Engineer: The binder covers a patch of loops and a short stretch of helix on thiosulfate sulfurtransferase, a rhodanese from Sphingobacteriaceae.

The target sequence is: MARIIKFEKNDCAPCAQVSAYLDQKGLSYETINPFDQPDLAAKFKIRTVPTVLVLENEEIQQRIIGFKPEELATIAL

The starting nanobody is: QLQLVESGGGLVQAGGSMRLSCAASRNIINYVMGWHRQAPGKQRELVAKIFGTTTDYADSVKGRFTISRDNTKNTVYLQMNSLKVEDTAVYYCAAMDQNTSALYWGQGTQVTVSS

This is the structural model for those sequences.
Amino acid sequence: MARIIKFEKNDCAPCAQVSAYLDQKGLSYETINPFDQPDLAAKFKIRTVPTVLVLENEEIQQRIIGFKPEELATIAL
Amino acid sequence: QLQLVESGGGLVQAGGSMRLSCAASRNIINYVMGWHRQAPGKQRELVAKIFGTTTDYADSVKGRFTISRDNTKNTVYLQMNSLKVEDTAVYYCAAMDQNTSALYWGQGTQVTVSS
Repeated sequence: MARIIKFEKNDCAPCAQVSAYLDQKGLSYETINPFDQPDLAAKFKIRTVPTVLVLENEEIQQRIIGFKPEELATIAL
Repeated sequence: QLQLVESGGGLVQAGGSMRLSCAASRNIINYVMGWHRQAPGKQRELVAKIFGTTTDYADSVKGRFTISRDNTKNTVYLQMNSLKVEDTAVYYCAAMDQNTSALYWGQGTQVTVSS
């Protein structure tokens, strides 16, 4: 089963749009503020939010930067 | 592009105090500013952050460290009191642009606390 991580921050309209999309699709995901967890920001090379990662076996399969519904639609359950 | 330069690090005895400064290359009013640190063999962690007048601290430094900013000088400070050996780390100034969400770090400054 794929692991989904959404990097976000507070007061971020496109972050909220990504959450709404994932919630409506019934996808489970973790949320991380990369400023609060700089080890994870460095590990996954996160430079901006929102950024959605889809991981399989700890390997990045998808990286979606920004609110991009067409790309988010490609995430498989 | 935001550049961050830390200063004020060095050697200090346990129980002592030290003040770190971070000079930014441009106005910082629209940035979340903060300090991260990385001790030898440990993961980089948040120490403190500030946006406007709102501050937040790691539990391990609450009551001992104070973050502040001077927007007219584009500078952020970390006042570190009651230092412990466990505070030994490289301290990085960090910034996050509230508009673009871009993340920035400085080069780091070494703080060494001796017993």

With residues numbered sequentially along each chain, how do the two meet?

Analyst: All structures and outcomes here are computed predictions, and none is an experimental measurement. Target Phe35 lies among binder Val32, Leu46, Lys49, Ala94 and Met96. The binder's third variable loop, CDR3, runs along target Arg47, Thr48 and Val49, while its framework meets Pro38 and Asp39 in the target helix.

Engineer: Does p.Gly34Pro, in the binder's CDR1, cost us anything in binding?

Analyst: Yes, a great deal of predicted binding is lost. Glycine only grazes target Phe35, and with proline no reliable complex emerges. Proline restricts the backbone and removes an amide hydrogen, so it may distort this part of the binder.

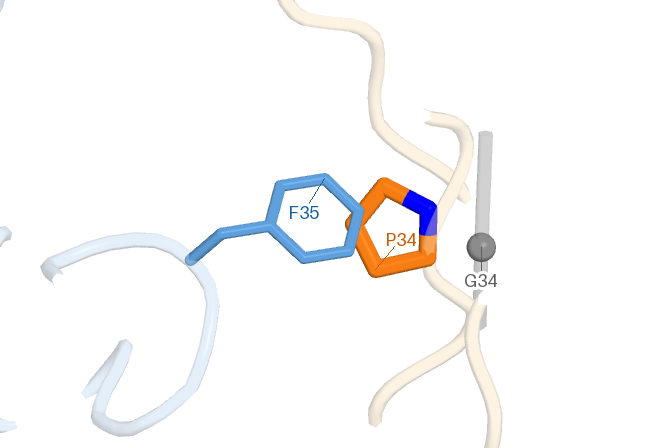
The p.Gly34Pro variant on the earlier pose beside target Phe35, with the old residue gray, the new one orange and the target blue. Only one of the repeated predictions is pictured each time, with dashes for its possible hydrogen bonds; the text counts only contacts that most of the models share.

Engineer: Is binding impaired by p.Ser101Lys, in CDR3?

Analyst: Yes, it's predicted to be impaired. Serine rests against target Thr48 and Val49. Lysine reaches target Lys9, Cys12 and Val49 and makes a backbone hydrogen bond to Thr48, but binder Gln98 loses its bond to target Lys9. The longer chain may crowd the loop.

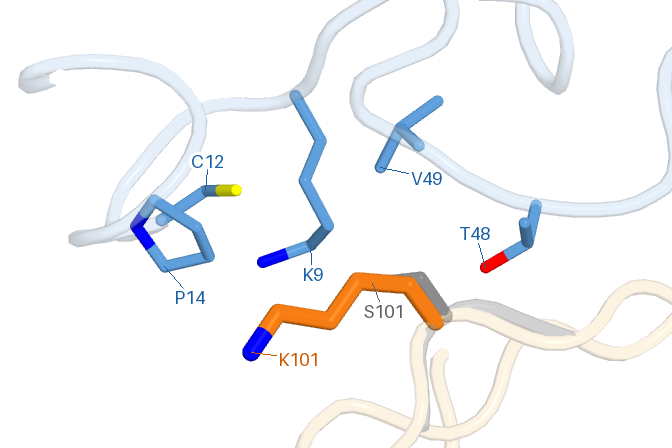
The p.Ser101Lys edit with target Lys9, Cys12, Pro14, Thr48 and Val49.

Engineer: True or false: p.Thr54Val, in CDR2, makes the nanobody a weaker binder.

Analyst: False; its modelled binding barely shifts. Neither residue keeps in contact with the target, so swapping a hydroxyl for a methyl probably matters little. A backbone hydrogen bond appears between binder Arg44 and target Asp39, without evident benefit. The starting design remains the current lead.

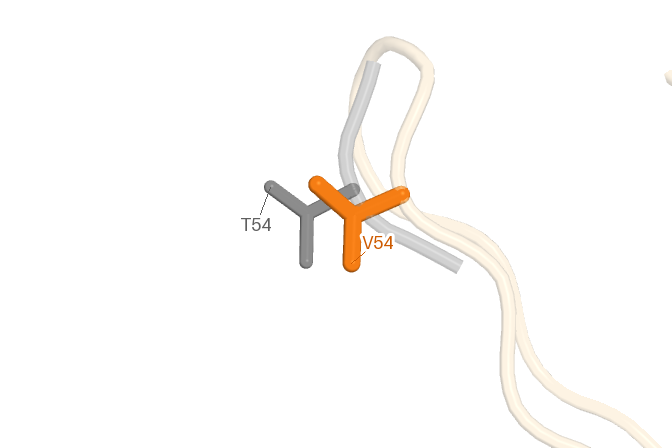
The p.Thr54Val edit, with no target residue near enough to draw.

Engineer: Does p.Ala102Asp, in CDR3, cost us any binding?

Analyst: No, it gains predicted binding, and this variant becomes the current lead. Alanine only brushes target Arg47 and Thr48, whereas aspartate hydrogen bonds to Thr48. A polar residue plausibly suits this polar edge, though that needn't be the cause. The bond from binder Arg44 to target Asp39 appears here too.

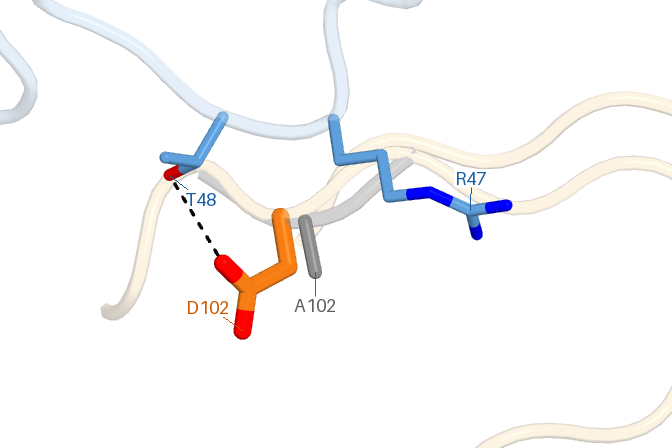
The p.Ala102Asp edit with target Arg47 and Thr48.

Engineer: Is binding impaired by p.Leu103Ala, next along the loop?

Analyst: Yes, severely, in the prediction. Leucine lies against target Pro34, Phe35, Ile46 and Arg47, and pairs its backbone with that of Arg47. Alanine holds none of these contacts, and binder Gln43 and Arg44 let go of target Asp39. Despite new contacts elsewhere, the loop seems to lose a hydrophobic anchor.

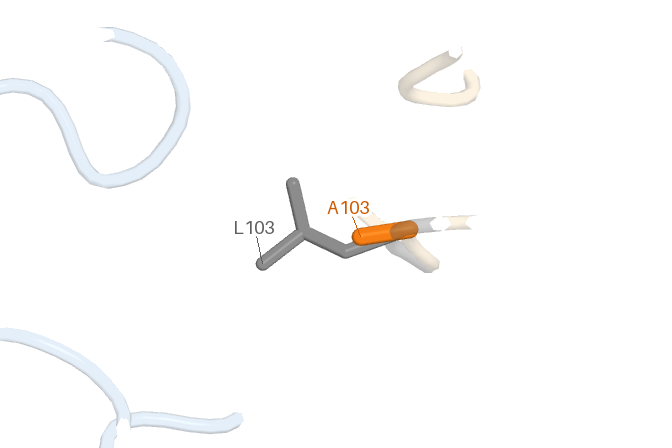
The p.Leu103Ala edit, with the old binder laid onto the new pose and no target residue close enough to show.

Engineer: True or false: p.Ala94Trp, at the base of CDR3, weakens binding.

Analyst: True, it's predicted to become far weaker. Alanine's methyl sits against target Phe35, and the tryptophan variant has no dependable binding pose. Its large ring probably takes space that Phe35 needs.

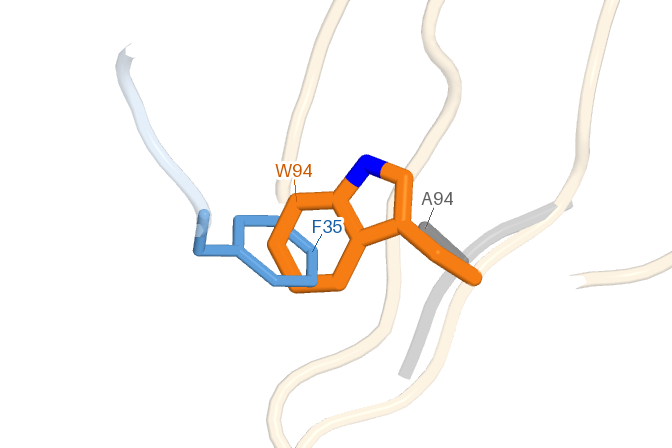
The p.Ala94Trp variant laid onto the earlier pose, with target Phe35.

Engineer: Does p.Ser101Phe cost us anything?

Analyst: Yes, computed binding falls. In the current lead, serine touches target Lys9 and Val49, and its backbone bonds to Thr48. Phenylalanine instead spreads across target Pro34 and Ile46 through Val49. The binder shifts, and its Gln43 and Arg44 leave the target helix, suggesting that the ring fits only at the framework's expense.

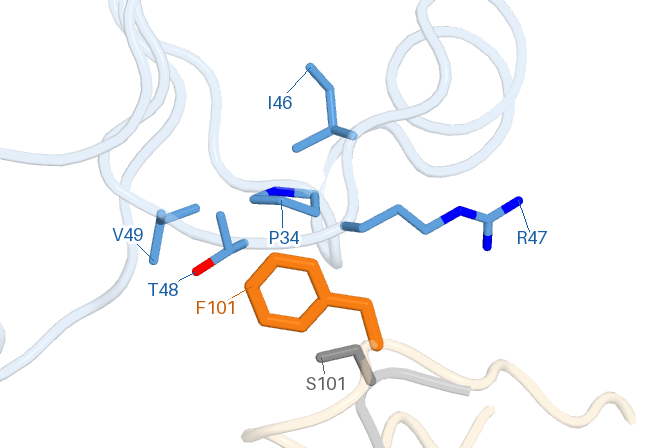
The p.Ser101Phe edit in the new pose, with target Pro34, Ile46, Arg47, Thr48 and Val49.

Engineer: Is binding impaired by p.Met96Pro, in CDR3?

Analyst: Yes, the predicted loss is large. Methionine's flexible chain spans target Lys9, Phe35 and Val49, while the proline variant can't be placed with confidence. Proline likely lacks that reach and may also bend the loop.

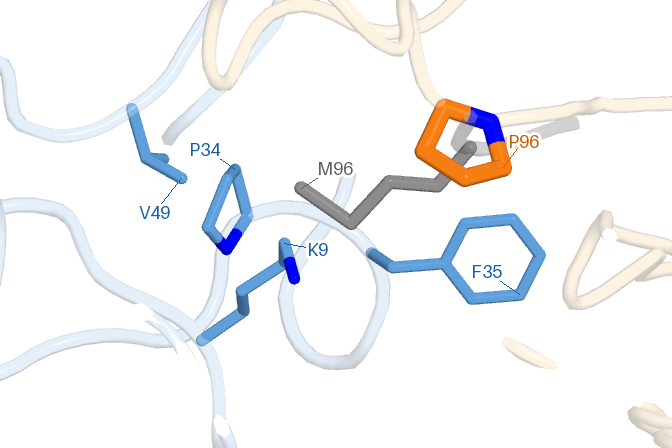
The p.Met96Pro variant on the earlier pose, with target Lys9, Pro34, Phe35 and Val49.

Engineer: True or false: p.Gln98Arg, also in CDR3, gives a weaker binder.

Analyst: True, it's modelled as weaker. Arginine keeps glutamine's backbone hydrogen bond to target Lys9 and adds a salt bridge to target Asp11, so the contacts don't explain the decline. In general, an exposed salt bridge may not repay the cost of displacing water.

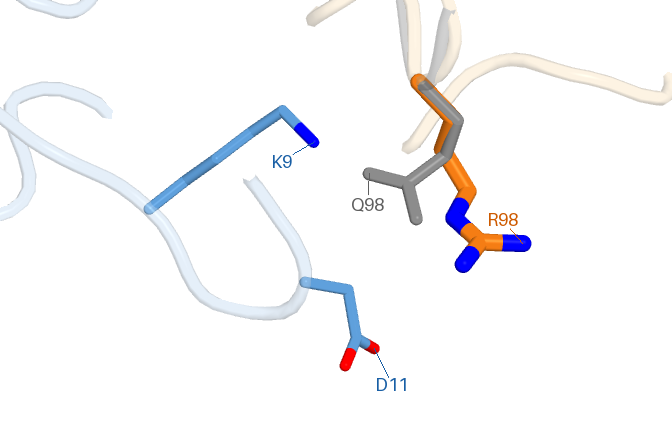
The p.Gln98Arg edit with target Lys9 and Asp11.

Engineer: Does p.Ser101Glu cost us binding?

Analyst: Yes, predicted binding drops. Glutamate keeps serine's contacts, touches target Cys12, and adds a salt bridge to target Lys9 and a backbone bond with Val49. However, binder Thr100 loses its backbone bond to target Thr48. With both charges faring worse here, size looks the likelier problem.

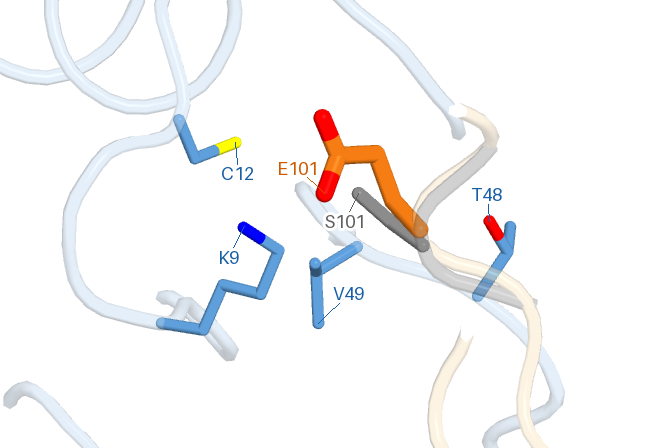
The p.Ser101Glu edit with target Lys9, Cys12, Thr48 and Val49.

Engineer: Is binding impaired by p.Ser101Tyr?

Analyst: Yes, it's predicted to be badly impaired. Tyrosine lies on target Arg47, Thr48 and Val49, giving up serine's Lys9 contact and its bond to Thr48. As with phenylalanine, the pose moves and binder Gln43 and Arg44 release the helix. That again points to bulk, though it's unclear why tyrosine costs more.

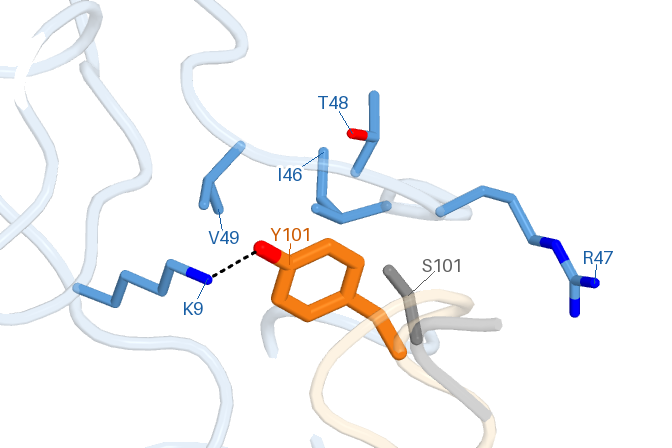
The p.Ser101Tyr edit in the new pose, with target Lys9, Ile46, Arg47, Thr48 and Val49.

Engineer: True or false: p.Ala95Tyr, in CDR3, weakens the binder.

Analyst: True, its computed binding is weaker. Either residue only skims target Phe35. Binder Trp105 gains target Pro38, but binder Met96 loses target Val49, and binder Leu103 loses its packing against target Ile46 and Arg47. The ring may act indirectly by displacing its neighbors.

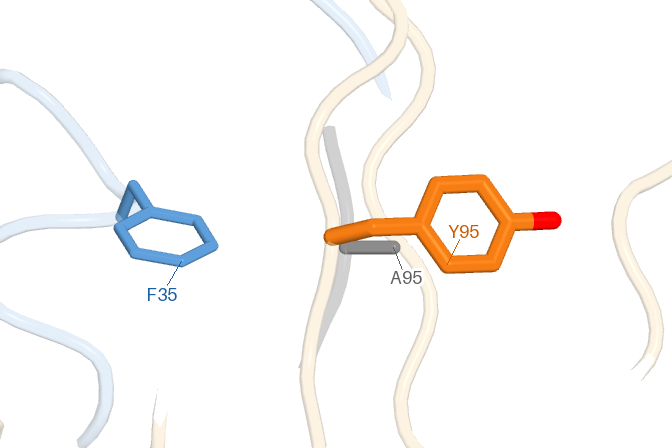
The p.Ala95Tyr edit with target Phe35.

Engineer: Does p.Asp102Gly cost us anything?

Analyst: No cost; predicted binding holds, and the current lead keeps aspartate. Glycine gives up the hydrogen bond to target Thr48 and only lightly meets it and Arg47. That bond therefore seems dispensable. Perhaps both glycine and aspartate suit the loop's shape better than alanine does.

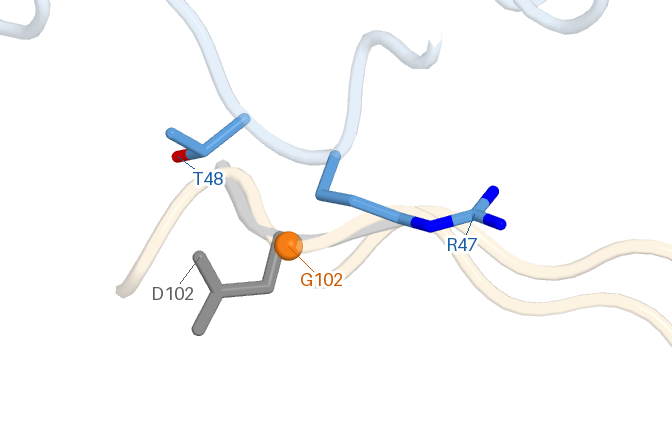
The p.Asp102Gly edit with target Arg47 and Thr48.

Engineer: Is binding impaired by p.Gly34Trp?

Analyst: Yes, expected binding falls steeply. Glycine sits at the edge of target Phe35, and tryptophan, like proline, leaves no trustworthy pose. Together they suggest there is little room for a side chain here.

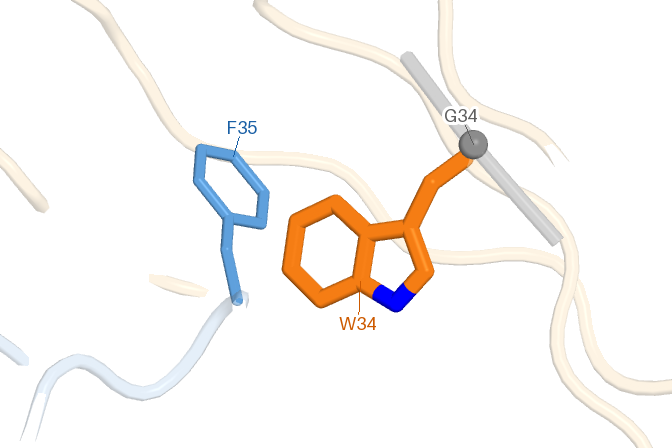
The p.Gly34Trp variant on the earlier pose, with target Phe35.

Engineer: True or false: p.Leu103Val makes it a weaker binder.

Analyst: True, it's predicted to be much weaker. Valine loses leucine's packing and its backbone bond with target Arg47, and binder Gln43 and Arg44 come away from the helix. As with alanine, a nonpolar side chain seems insufficient without leucine's reach.

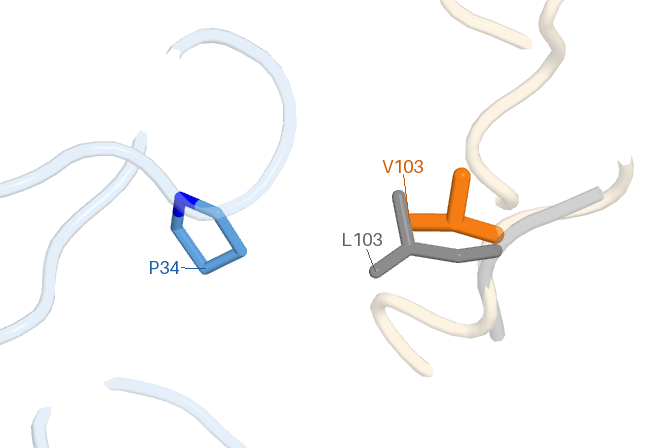
The p.Leu103Val edit, with the old binder laid onto the new pose beside target Pro34.

Engineer: Does p.Val32Leu, in CDR1, cost us binding?

Analyst: No, modelled binding improves, and the edit joins Asp102 in the current lead. Both residues contact target Phe35, while binder Leu103 now stops doing so. The longer leucine may fit the ring more snugly, though the contacts alone don't establish that.

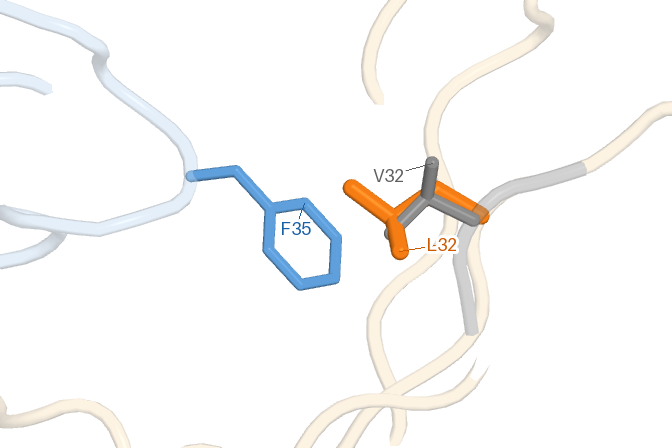
The p.Val32Leu edit with target Phe35.

Engineer: Is binding impaired by p.Ser101Gly?

Analyst: Not at all; it's predicted to be enhanced, and the edit is carried forward. Glycine sheds serine's packing against target Lys9 and Val49, keeps the bond to Thr48, and pairs its backbone with that of Val49. Binder Met96 also gains target Pro34. Since every larger replacement fares worse, removing the side chain probably lets the loop settle closer.

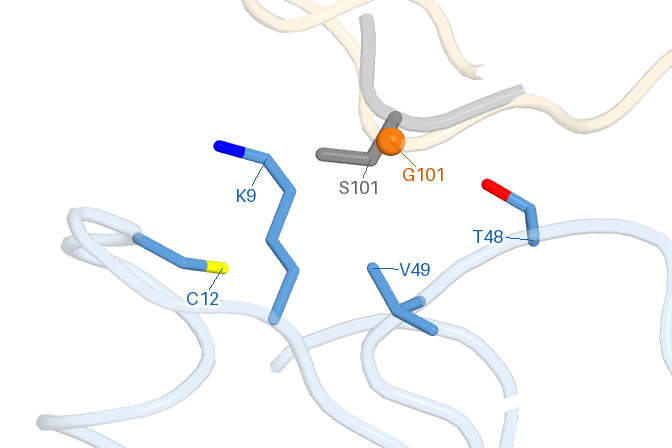
The p.Ser101Gly edit with target Lys9, Cys12, Thr48 and Val49.

Engineer: True or false: p.Ala94Lys weakens binding.

Analyst: True, it weakens in the prediction. Lysine still touches target Phe35, but binder Arg44 loses its bond with target Asp39, and binder Trp105 leaves target Ala41. This position again looks cramped, with flexible lysine perhaps easier to accommodate than tryptophan.

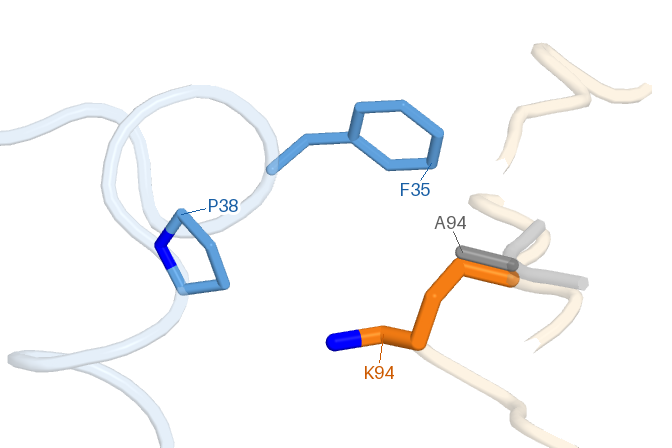
The p.Ala94Lys edit with target Phe35 and Pro38.

Engineer: Does p.Gln98Met cost us anything?

Analyst: No cost; computed binding is about the same, so the current lead keeps glutamine. Methionine retains the backbone bond to target Lys9 and also leans against that residue. A backbone bond needs no particular side chain, and the extra packing appears to add little.

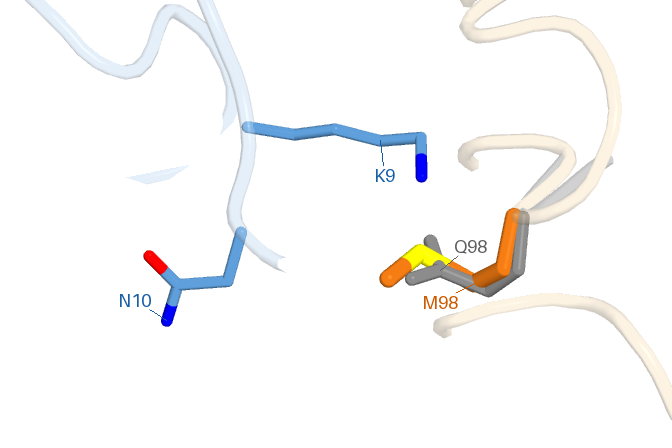
The p.Gln98Met edit with target Lys9 and Asn10.

Engineer: Which design ranks highest overall?

Analyst: The variant p.Val32Leu/p.Ser101Gly/p.Ala102Asp. It is predicted to bind far better than the start, with a confidently modelled interface.

Its sequence is: QLQLVESGGGLVQAGGSMRLSCAASRNIINYLMGWHRQAPGKQRELVAKIFGTTTDYADSVKGRFTISRDNTKNTVYLQMNSLKVEDTAVYYCAAMDQNTGDLYWGQGTQVTVSS

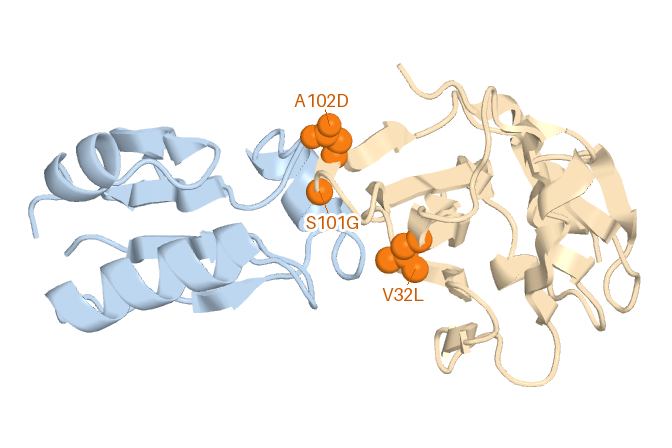
The whole final complex, with the target pale blue, the binder pale orange and the side chains changed from the start as orange spheres.

Engineer: So what does this target want from a binder?

Analyst: The predictions favor a close, mostly nonpolar pocket around target Phe35, lined by binder Leu32, Leu46 and Met96, with Gly34 and Ala94 kept small. Binder His36 bonds to the Phe35 backbone, Lys49 pairs with target Asp36, and Gln43, Arg44 and Trp105 cover the target helix, though no variant tests those framework positions.

Along target Arg47 to Val49, they favor backbone pairing, with glycine at binder position 101, aspartate or glycine at 102, and leucine anchoring 103. Binder position 98 accepts glutamine or methionine.

They disfavor proline at binder positions 34 and 96, bulk at 34, 94, 95 and 101, and a shorter side chain at 103. Adding a salt bridge is no guarantee either: binder Arg98 and Glu101 each form one, and both lower predicted binding.